# Binder design against a Flavobacterium DUF4296 protein

The target is a DUF4296 domain-containing protein from Flavobacterium.

Target sequence: MKTIMSFLFVLVLSISSYAQEKNITPQNKLQADIKNGTVTLYVLSGIVSSATPADKGFLEKYNVKYHDFGCVIPENIDYYREYNLLVLQYLKKKFGTKWEKDVRKNILGSKEWKTKK

Starting minibinder: SERLRRFRELIRELKKVKSKEERRELFRKLYRKYGGFKVPEGVKKQLKERFGLEDEVEEVDKIKNEEELLKRVDSVDWDSFIKFLEEAAEALQ

Folding the sequences together gives this model.
Amino acid sequence: MKTIMSFLFVLVLSISSYAQEKNITPQNKLQADIKNGTVTLYVLSGIVSSATPADKGFLEKYNVKYHDFGCVIPENIDYYREYNLLVLQYLKKKFGTKWEKDVRKNILGSKEWKTKK
Amino acid sequence: SERLRRFRELIRELKKVKSKEERRELFRKLYRKYGGFKVPEGVKKQLKERFGLEDEVEEVDKIKNEEELLKRVDSVDWDSFIKFLEEAAEALQ
Repeated sequence: MKTIMSFLFVLVLSISSYAQEKNITPQNKLQADIKNGTVTLYVLSGIVSSATPADKGFLEKYNVKYHDFGCVIPENIDYYREYNLLVLQYLKKKFGTKWEKDVRKNILGSKEWKTKK
Repeated sequence: SERLRRFRELIRELKKVKSKEERRELFRKLYRKYGGFKVPEGVKKQLKERFGLEDEVEEVDKIKNEEELLKRVDSVDWDSFIKFLEEAAEALQ
């Protein structure tokens, strides 16, 4: 009971701060996420989930998780697209190209990533 | 401060949701709106120094999906939680 209240308190206080992070660049977000072990790939899948069996292994091997906006388009979708492209560059630098067969195909920025090949 | 003002506003929103499903929907919307949850560094310092909640900070950073979040929302005694938040707001003042 108390531990769950403390967890939710931490969460609510964090939410109240997010407006102040409005100007954090995708580059700065990635650097912080690497430090904290919270690197994320953002997905806008619509009504049907794009989750795959590979997702658990992807997190375990590369320490990258997914966040799916579902049908809710974020206010600044270009921010998340740019962030994802930086994550993919990070993965290529750190792990080569092995991760590409395991990553979801419909992450934000997947078209842009393929075009640059 | 602006963070405290927003924290008090969020408490007011939380007080408006009465049913289990309303509470779940509020947190689902917040999770999706902000692209998941991560504790900001400035807030981490305050939580560790003022409240000793380092473990809870790590638990928030580890949330992987909505289902994991909503289970915790379901588990808390809501009236006790609101009172806890109101006391925390006074402590932060």

All structures and binding outcomes here are computer predictions, not measurements.

## Along the target's N-terminal helix

The first mutant combines F7D, E56M and S80D. Binder Phe7 rests on target Phe9, Val12 and Leu13, Glu56 on target Ser6 and Phe7, and Ser80 on target Met5. Following these edits, the complex shows impaired predicted binding. No reliable pose emerges, possibly because a hydrophobic patch loses its aromatic cover, and the starting sequence remains the working design.

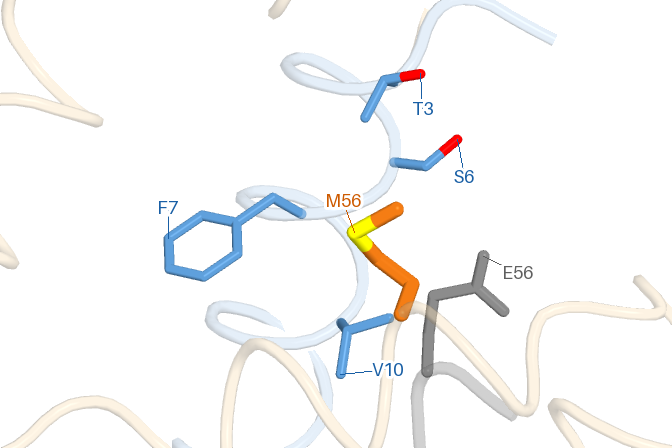
E56M beside target Thr3, Ser6, Phe7 and Val10, with the old side chain gray, the new one orange and target residues blue. Dashes in these pictures mark polar contacts in a single prediction; the text goes by what most predictions agree on, which may be fewer bonds.

F84I replaces a binder ring lying against target Met5 and Phe9. Engineered into the working design, it loosens predicted binding and is dropped. The placement becomes uncertain; isoleucine is still hydrophobic, so the ring's reach or flat face probably matters.

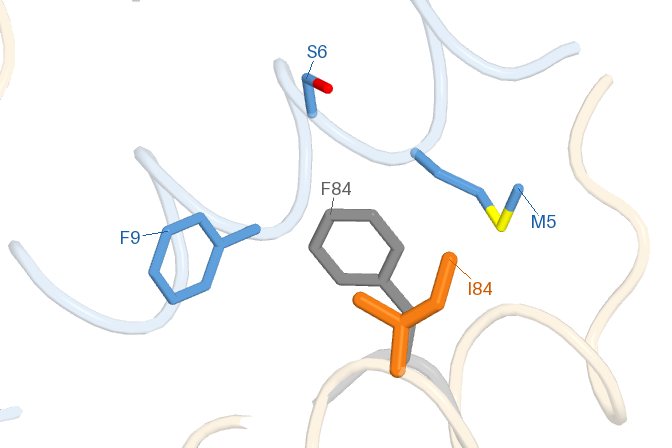
F84I overlaid on the earlier pose, near target Met5, Ser6 and Phe9.

Next come F27A, R32E and E56K. Binder Phe27 contacts target Leu11 and Val12, Arg32 grazes target His67, Phe69 and Val72, and Glu56 meets target Ser6 and Phe7. The set is likely a setback and is discarded. Without a dependable structure, we cannot separate the lost ring from the charge reversals.

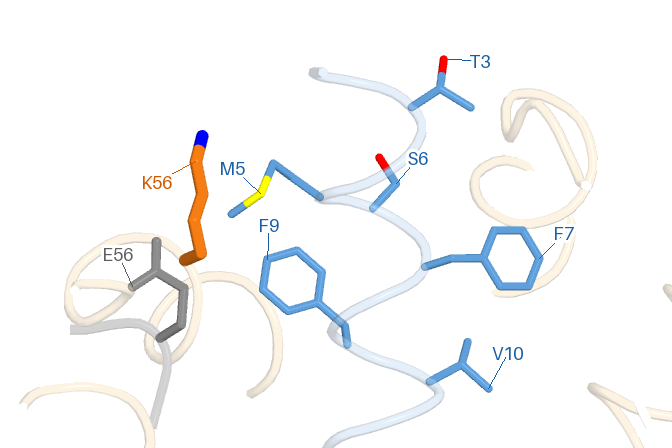
E56K near target Ser6, Phe7 and Val10.

F27Y, E41Y and F81A alter the same Phe27, a glutamate with no steady partner, and Phe81, which covers target Met5 and Leu8. Following these edits, computed binding is impaired, so none is kept. The docking is unresolved, though alanine could leave a cavity and a buried hydroxyl could go unpaired.

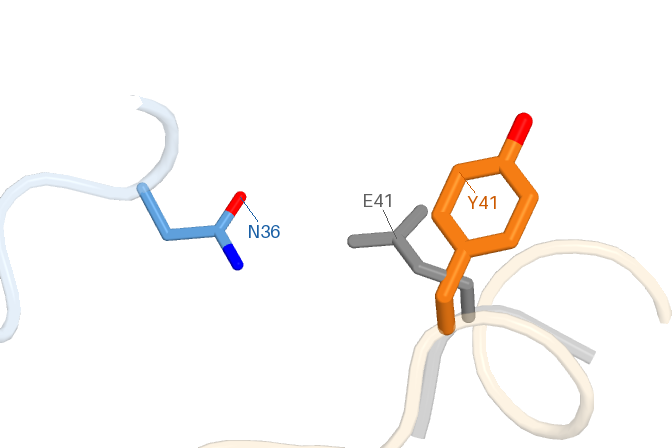
E41Y overlaid on the earlier pose, near target Asn36.

Y31F, F37D and R72F follow. Binder Tyr31 touches target His67, Phe37 spans target Leu11, Ile15 and Tyr18, and Arg72 lies along target Phe7. Together the edits loosen predicted binding and are set aside. No firm pose results; burying aspartate among hydrophobic residues is one plausible cost.

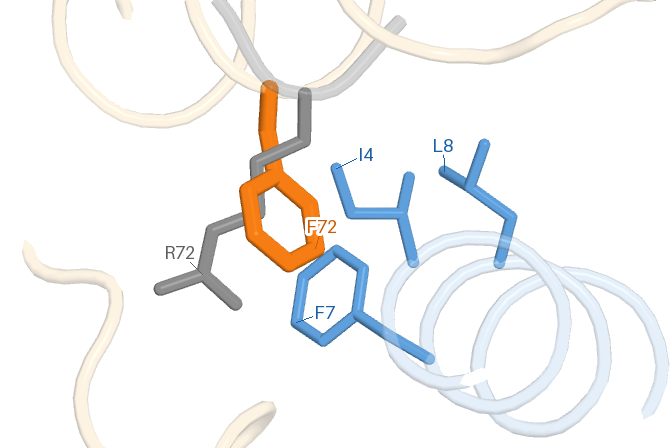
R72F overlaid on the earlier pose, near target Ile4, Phe7 and Leu8.

## The binder's N-terminal segment and other contacts

The next mutant carries R6Y, V17A and E56M. Binder Arg6 contacts target Ser16 and Ala19, hydrogen-bonding to the serine's backbone. Val17 has no steady partner, and Glu56 sits against target Ser6 and Phe7. The combination is likely an improvement and becomes the working design.

Tyr6 now reaches target Gln20 and hydrogen-bonds to target Asn23, Met56 adds target Val10, and Ala17 stays out of contact. Binder Lys33 gains a backbone hydrogen bond with target Glu75, while Arg3 loses its bond to target Ser17. Methionine plausibly suits its greasy surroundings better than glutamate, but no edit can claim the gain alone.

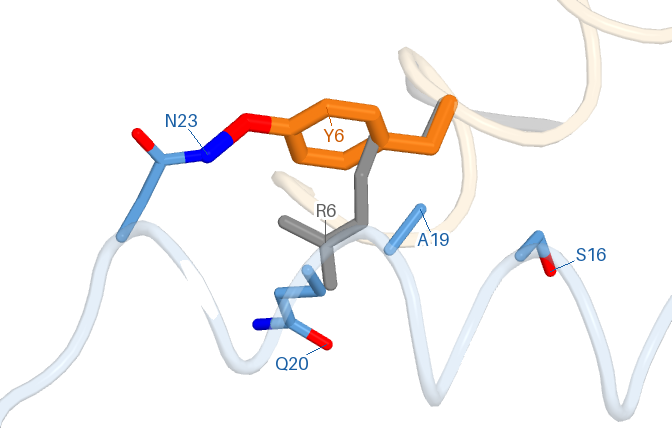
R6Y, with the old binder overlaid on the new pose, near target Ser16, Ala19, Gln20 and Asn23.

F7D is now made alone, removing the ring that covers target Phe9, Val12, Leu13 and Ser16. Following this edit, the complex shows greatly improved predicted binding, and it is carried forward.

Asp7 lies against target Ser16 and Ala19, with a backbone hydrogen bond to Ser16. The loop rearranges: binder Tyr6 takes over target Phe9, Val12 and Leu13, Leu4 meets target Leu13, and Arg5 hydrogen-bonds to target Gln20. The patch thus keeps an aromatic cover. The first mutant had arginine at position 6, which may explain why F7D fared differently there.

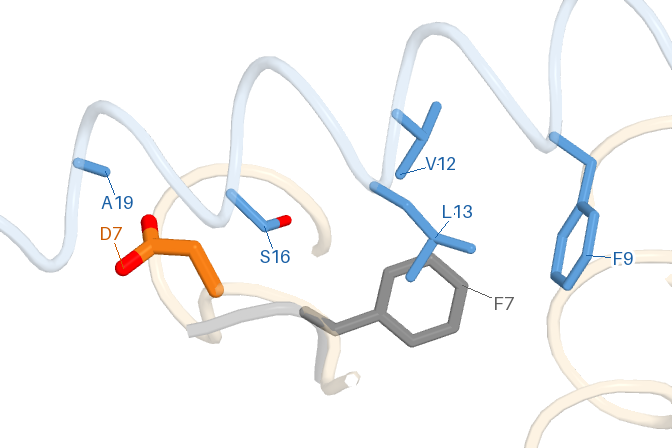
F7D among target Phe9, Val12, Leu13, Ser16 and Ala19.

S80D changes a binder serine that now only brushes target Met5. In the working design it preserves predicted binding, but is not adopted. Aspartate makes the same glancing contact, suggesting that this position has room for a charge.

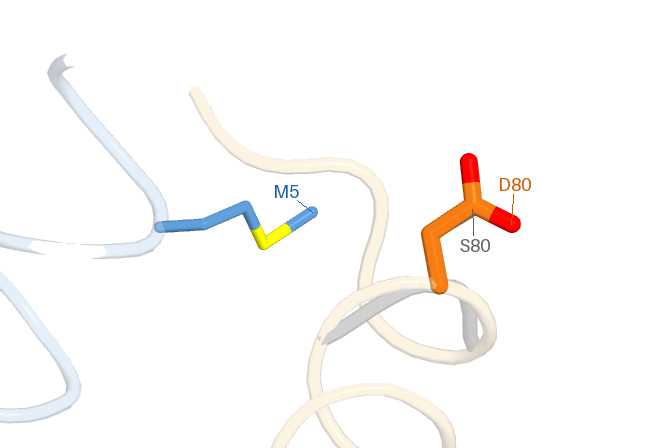
S80D beside target Met5.

L10W enlarges a binder leucine set against target Val12 and Ile15. It is likely a major setback and is rejected. The complex cannot be placed reliably, perhaps because the indole is too bulky for this space.

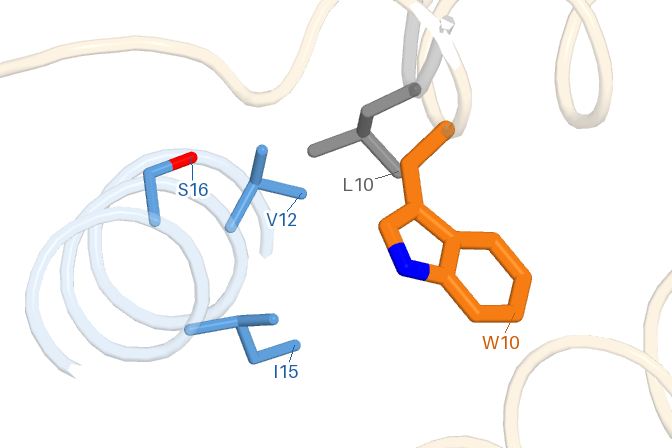
L10W near target Val12, Ile15 and Ser16.

V39L lengthens a binder loop residue that grazes target Val10, Ser14 and His67. Following this edit, modelled binding is severely impaired, so valine stays. The pose is uncertain, and such faint contacts do not explain the loss; valine may help shape the loop.

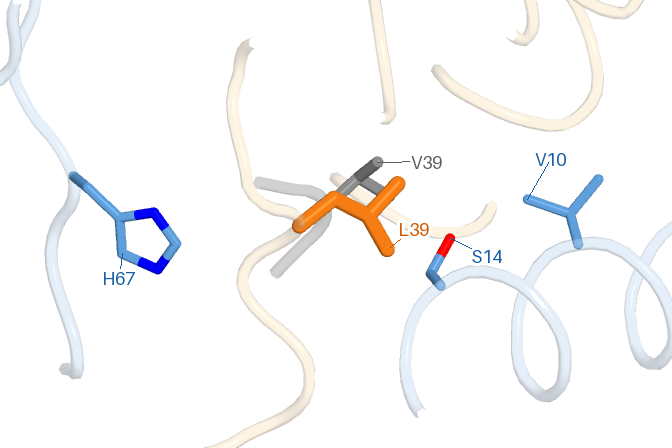
V39L near target Val10, Ser14 and His67.

Y6F, D61N and E86D come together. Binder Tyr6 covers target Phe9, Val12 and Leu13, while neither acidic residue has a steady partner. Engineered into the working design, the edits tighten predicted binding, and all are kept.

Phe6 holds the same patch, and Asn61 and Asp86 remain out of contact. Elsewhere, the backbones of binder Phe37 and Lys38 gain hydrogen bonds to target Ser14, and Lys38 bonds to the backbone of target Asp68, while binder Leu10 loses target Val12 and Leu30 loses target Ile15. Shedding a hydroxyl may suit the nonpolar patch, though its share of the gain is unknown.

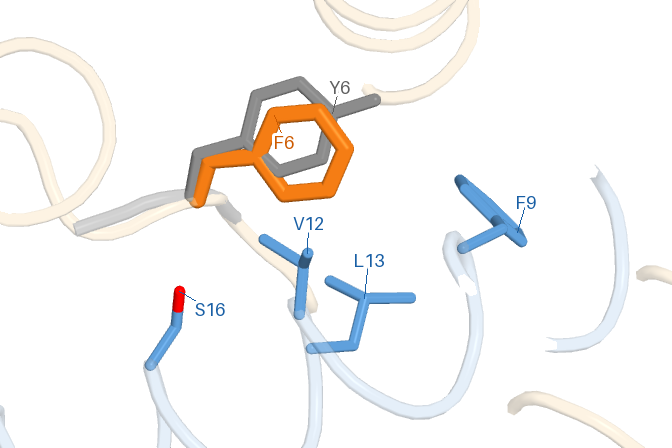
Y6F beside target Phe9, Val12, Leu13 and Ser16.

## Around target Ser14 and Tyr18

Consider F37Y, K38N and D77Y. Binder Phe37 contacts target Leu11 and Ile15 alongside its Ser14 bond, Lys38 bonds to target Ser14, Tyr18 and Asp68, and Asp77 skims target Met5. The trio is likely a large setback and is dropped. No trustworthy arrangement is found, but even modest substitutions could disturb a loop held through its backbone.

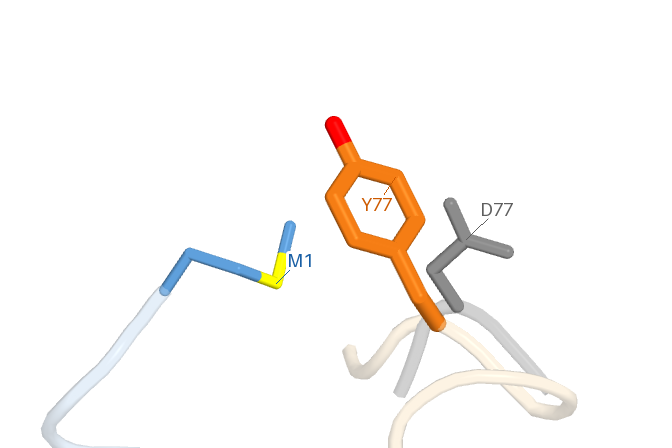
D77Y overlaid on the earlier pose, near target Met1.

Y34P replaces a binder helix residue resting on target Ile15, Tyr18 and Ala19. Following this edit, predicted binding is sharply impaired, and tyrosine stays. The docking becomes unclear. Proline removes the ring and cannot donate a helical hydrogen bond, so both packing and fold may suffer.

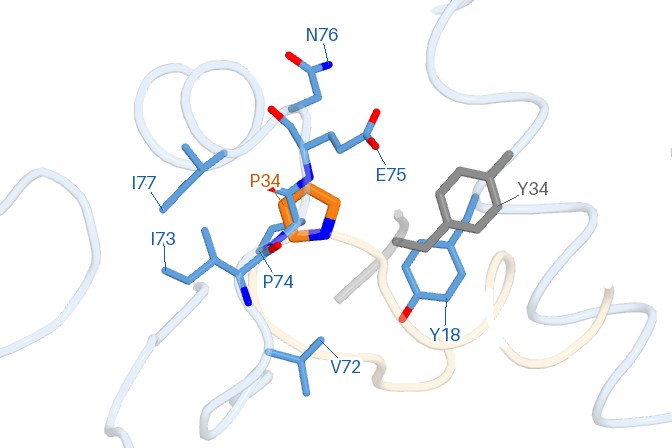
Y34P overlaid on the earlier pose, near target Tyr18 and Val72 through Ile77.

F37S, P40S and V76P change Phe37 again, along with Pro40, which meets target Ser14 and Tyr18, and Val76, which meets target Ile4 and Leu8. They greatly loosen computed binding and are discarded. With no settled pose, we can only suspect lost nonpolar surface and altered loop geometry.

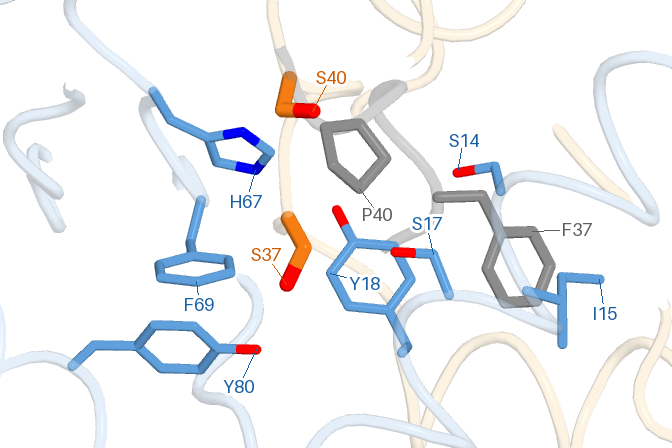
F37S and P40S overlaid on the earlier pose, near target Ser14, Ile15, Tyr18 and His67.

## The hydrophobic faces of the target helix

V76W puts a large ring in place of the binder valine beside target Ile4 and Leu8. It is likely a wash, so the working design stands. Trp76 keeps target Leu8 and trades Ile4 for Leu11, while binder Lys38 loses its bond to target Asp68 and Arg5 loosens its contact with target Gln20. Gains and losses may cancel.

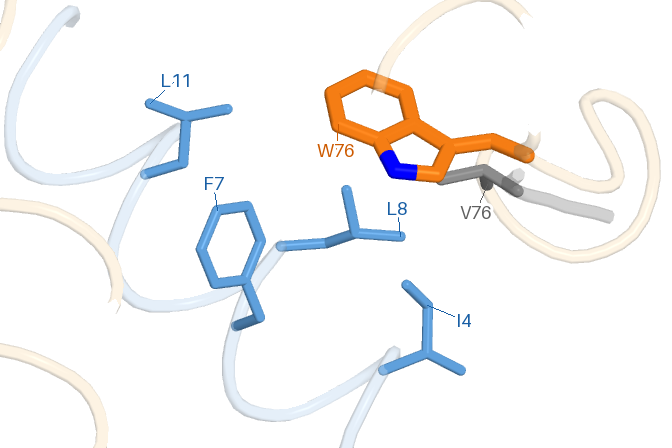
V76W among target Ile4, Phe7, Leu8 and Leu11.

Y34F, I63N and F81W alter the binder tyrosine on target Ile15, Tyr18 and Ala19, an isoleucine on target Phe7, and a ring on target Leu8 and Val12. Following these edits, predicted binding is heavily impaired, and none is retained. The geometry is undetermined; polar asparagine or a crowded tryptophan could be responsible.

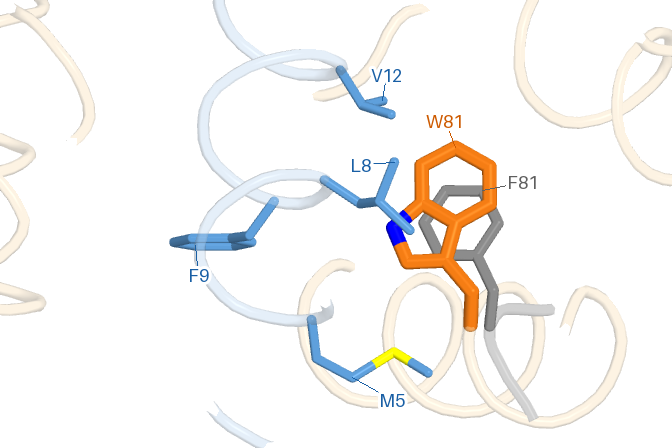
F81W overlaid on the earlier pose, near target Met5, Leu8, Phe9 and Val12.

Next are F27K, L47I and F84K. Binder Phe27 now contacts target Leu11 and Ile15, Leu47 contacts target Phe9, Val10 and Leu13, and Phe84 covers target Met5 and Phe9. The edits loosen predicted binding drastically and are rejected. No credible pose appears, consistent with the cost of burying lysines against a nonpolar helix.

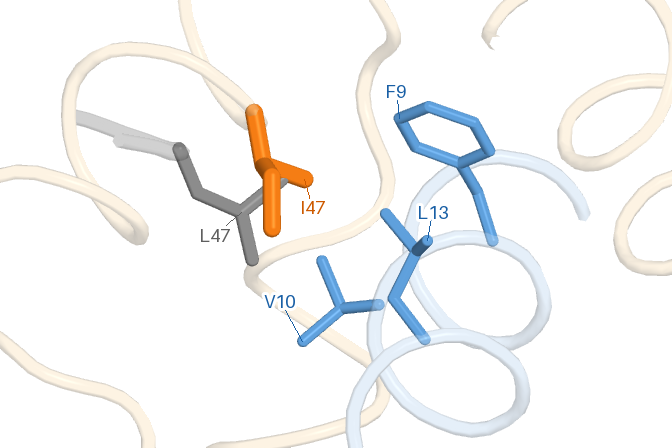
L47I overlaid on the earlier pose, near target Phe9, Val10 and Leu13.

F27L alone shrinks the ring facing target Leu11 and Ile15. It is likely a wash and is not taken up. Leu27 only skims target Ile15, so the ring's contacts seem dispensable here. Alanine, tyrosine and lysine were tried only alongside other edits, leaving their individual effects unknown.

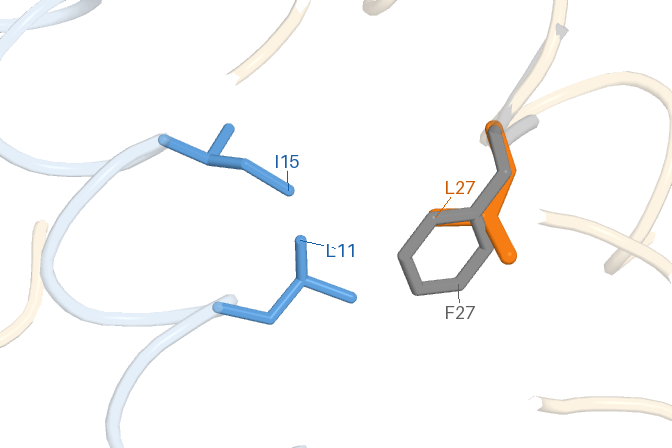
F27L beside target Leu11 and Ile15.

F6R, G42K and M56E change the binder ring on target Phe9, Val12 and Leu13, a glycine grazing target Thr38, and the methionine on target Thr3, Ser6, Phe7 and Val10. Following these edits, modelled binding is strongly impaired, and they are dropped. The pose is lost, plausibly because charges return to nonpolar sites, now without binder Phe7 to cover the patch.

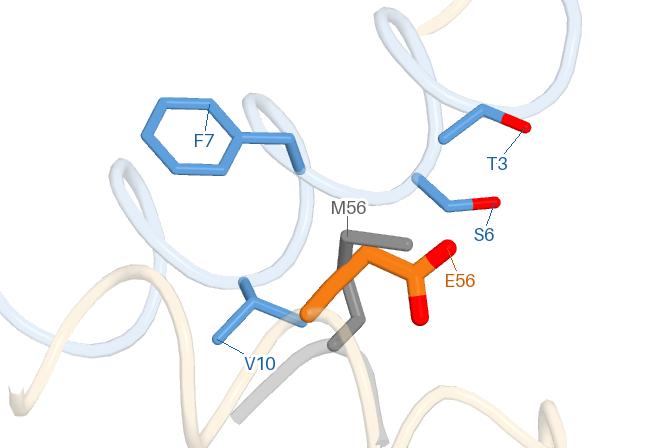
M56E overlaid on the earlier pose, near target Thr3, Ser6, Phe7 and Val10.

## The whole interface

The best design carries R6F, F7D, V17A, E56M, D61N and E86D. It has a confidently modelled interface and is predicted to bind far better than the start.

Final minibinder: SERLRFDRELIRELKKAKSKEERRELFRKLYRKYGGFKVPEGVKKQLKERFGLEDMVEEVNKIKNEEELLKRVDSVDWDSFIKFLDEAAEALQ

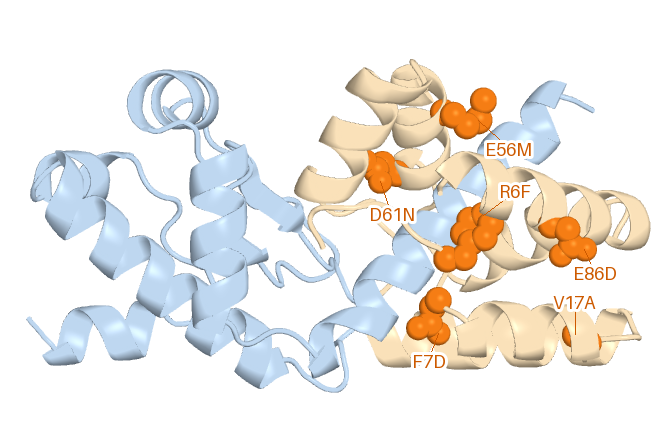
The final complex, with the target pale blue, the binder pale orange and side chains that differ from the start as orange spheres.

The predictions favor a hydrophobic sleeve around the target's N-terminal helix. Target Phe9, Val12 and Leu13 suit an aromatic at binder position 6, paired with Asp7 beside target Ser16. Binder Leu47, Phe81 and Phe84 extend the nonpolar cover, while Met56, Val60 and Ile63 line target Phe7. Farther along, binder Leu10, Tyr34 and Phe37 surround target Ile15, and the loop holding Phe37 and Lys38 offers backbone hydrogen bonds to target Ser14 and Tyr18.

Leucine at binder position 27, tryptophan at 76 and aspartate at 80 are each tolerated without predicted gain. The predictions disfavor tryptophan at 10, proline at 34, leucine at 39 and isoleucine at 84. Less directly, the combined edits argue against small or charged residues within the sleeve, unless a neighbor can take over the hydrophobic contact.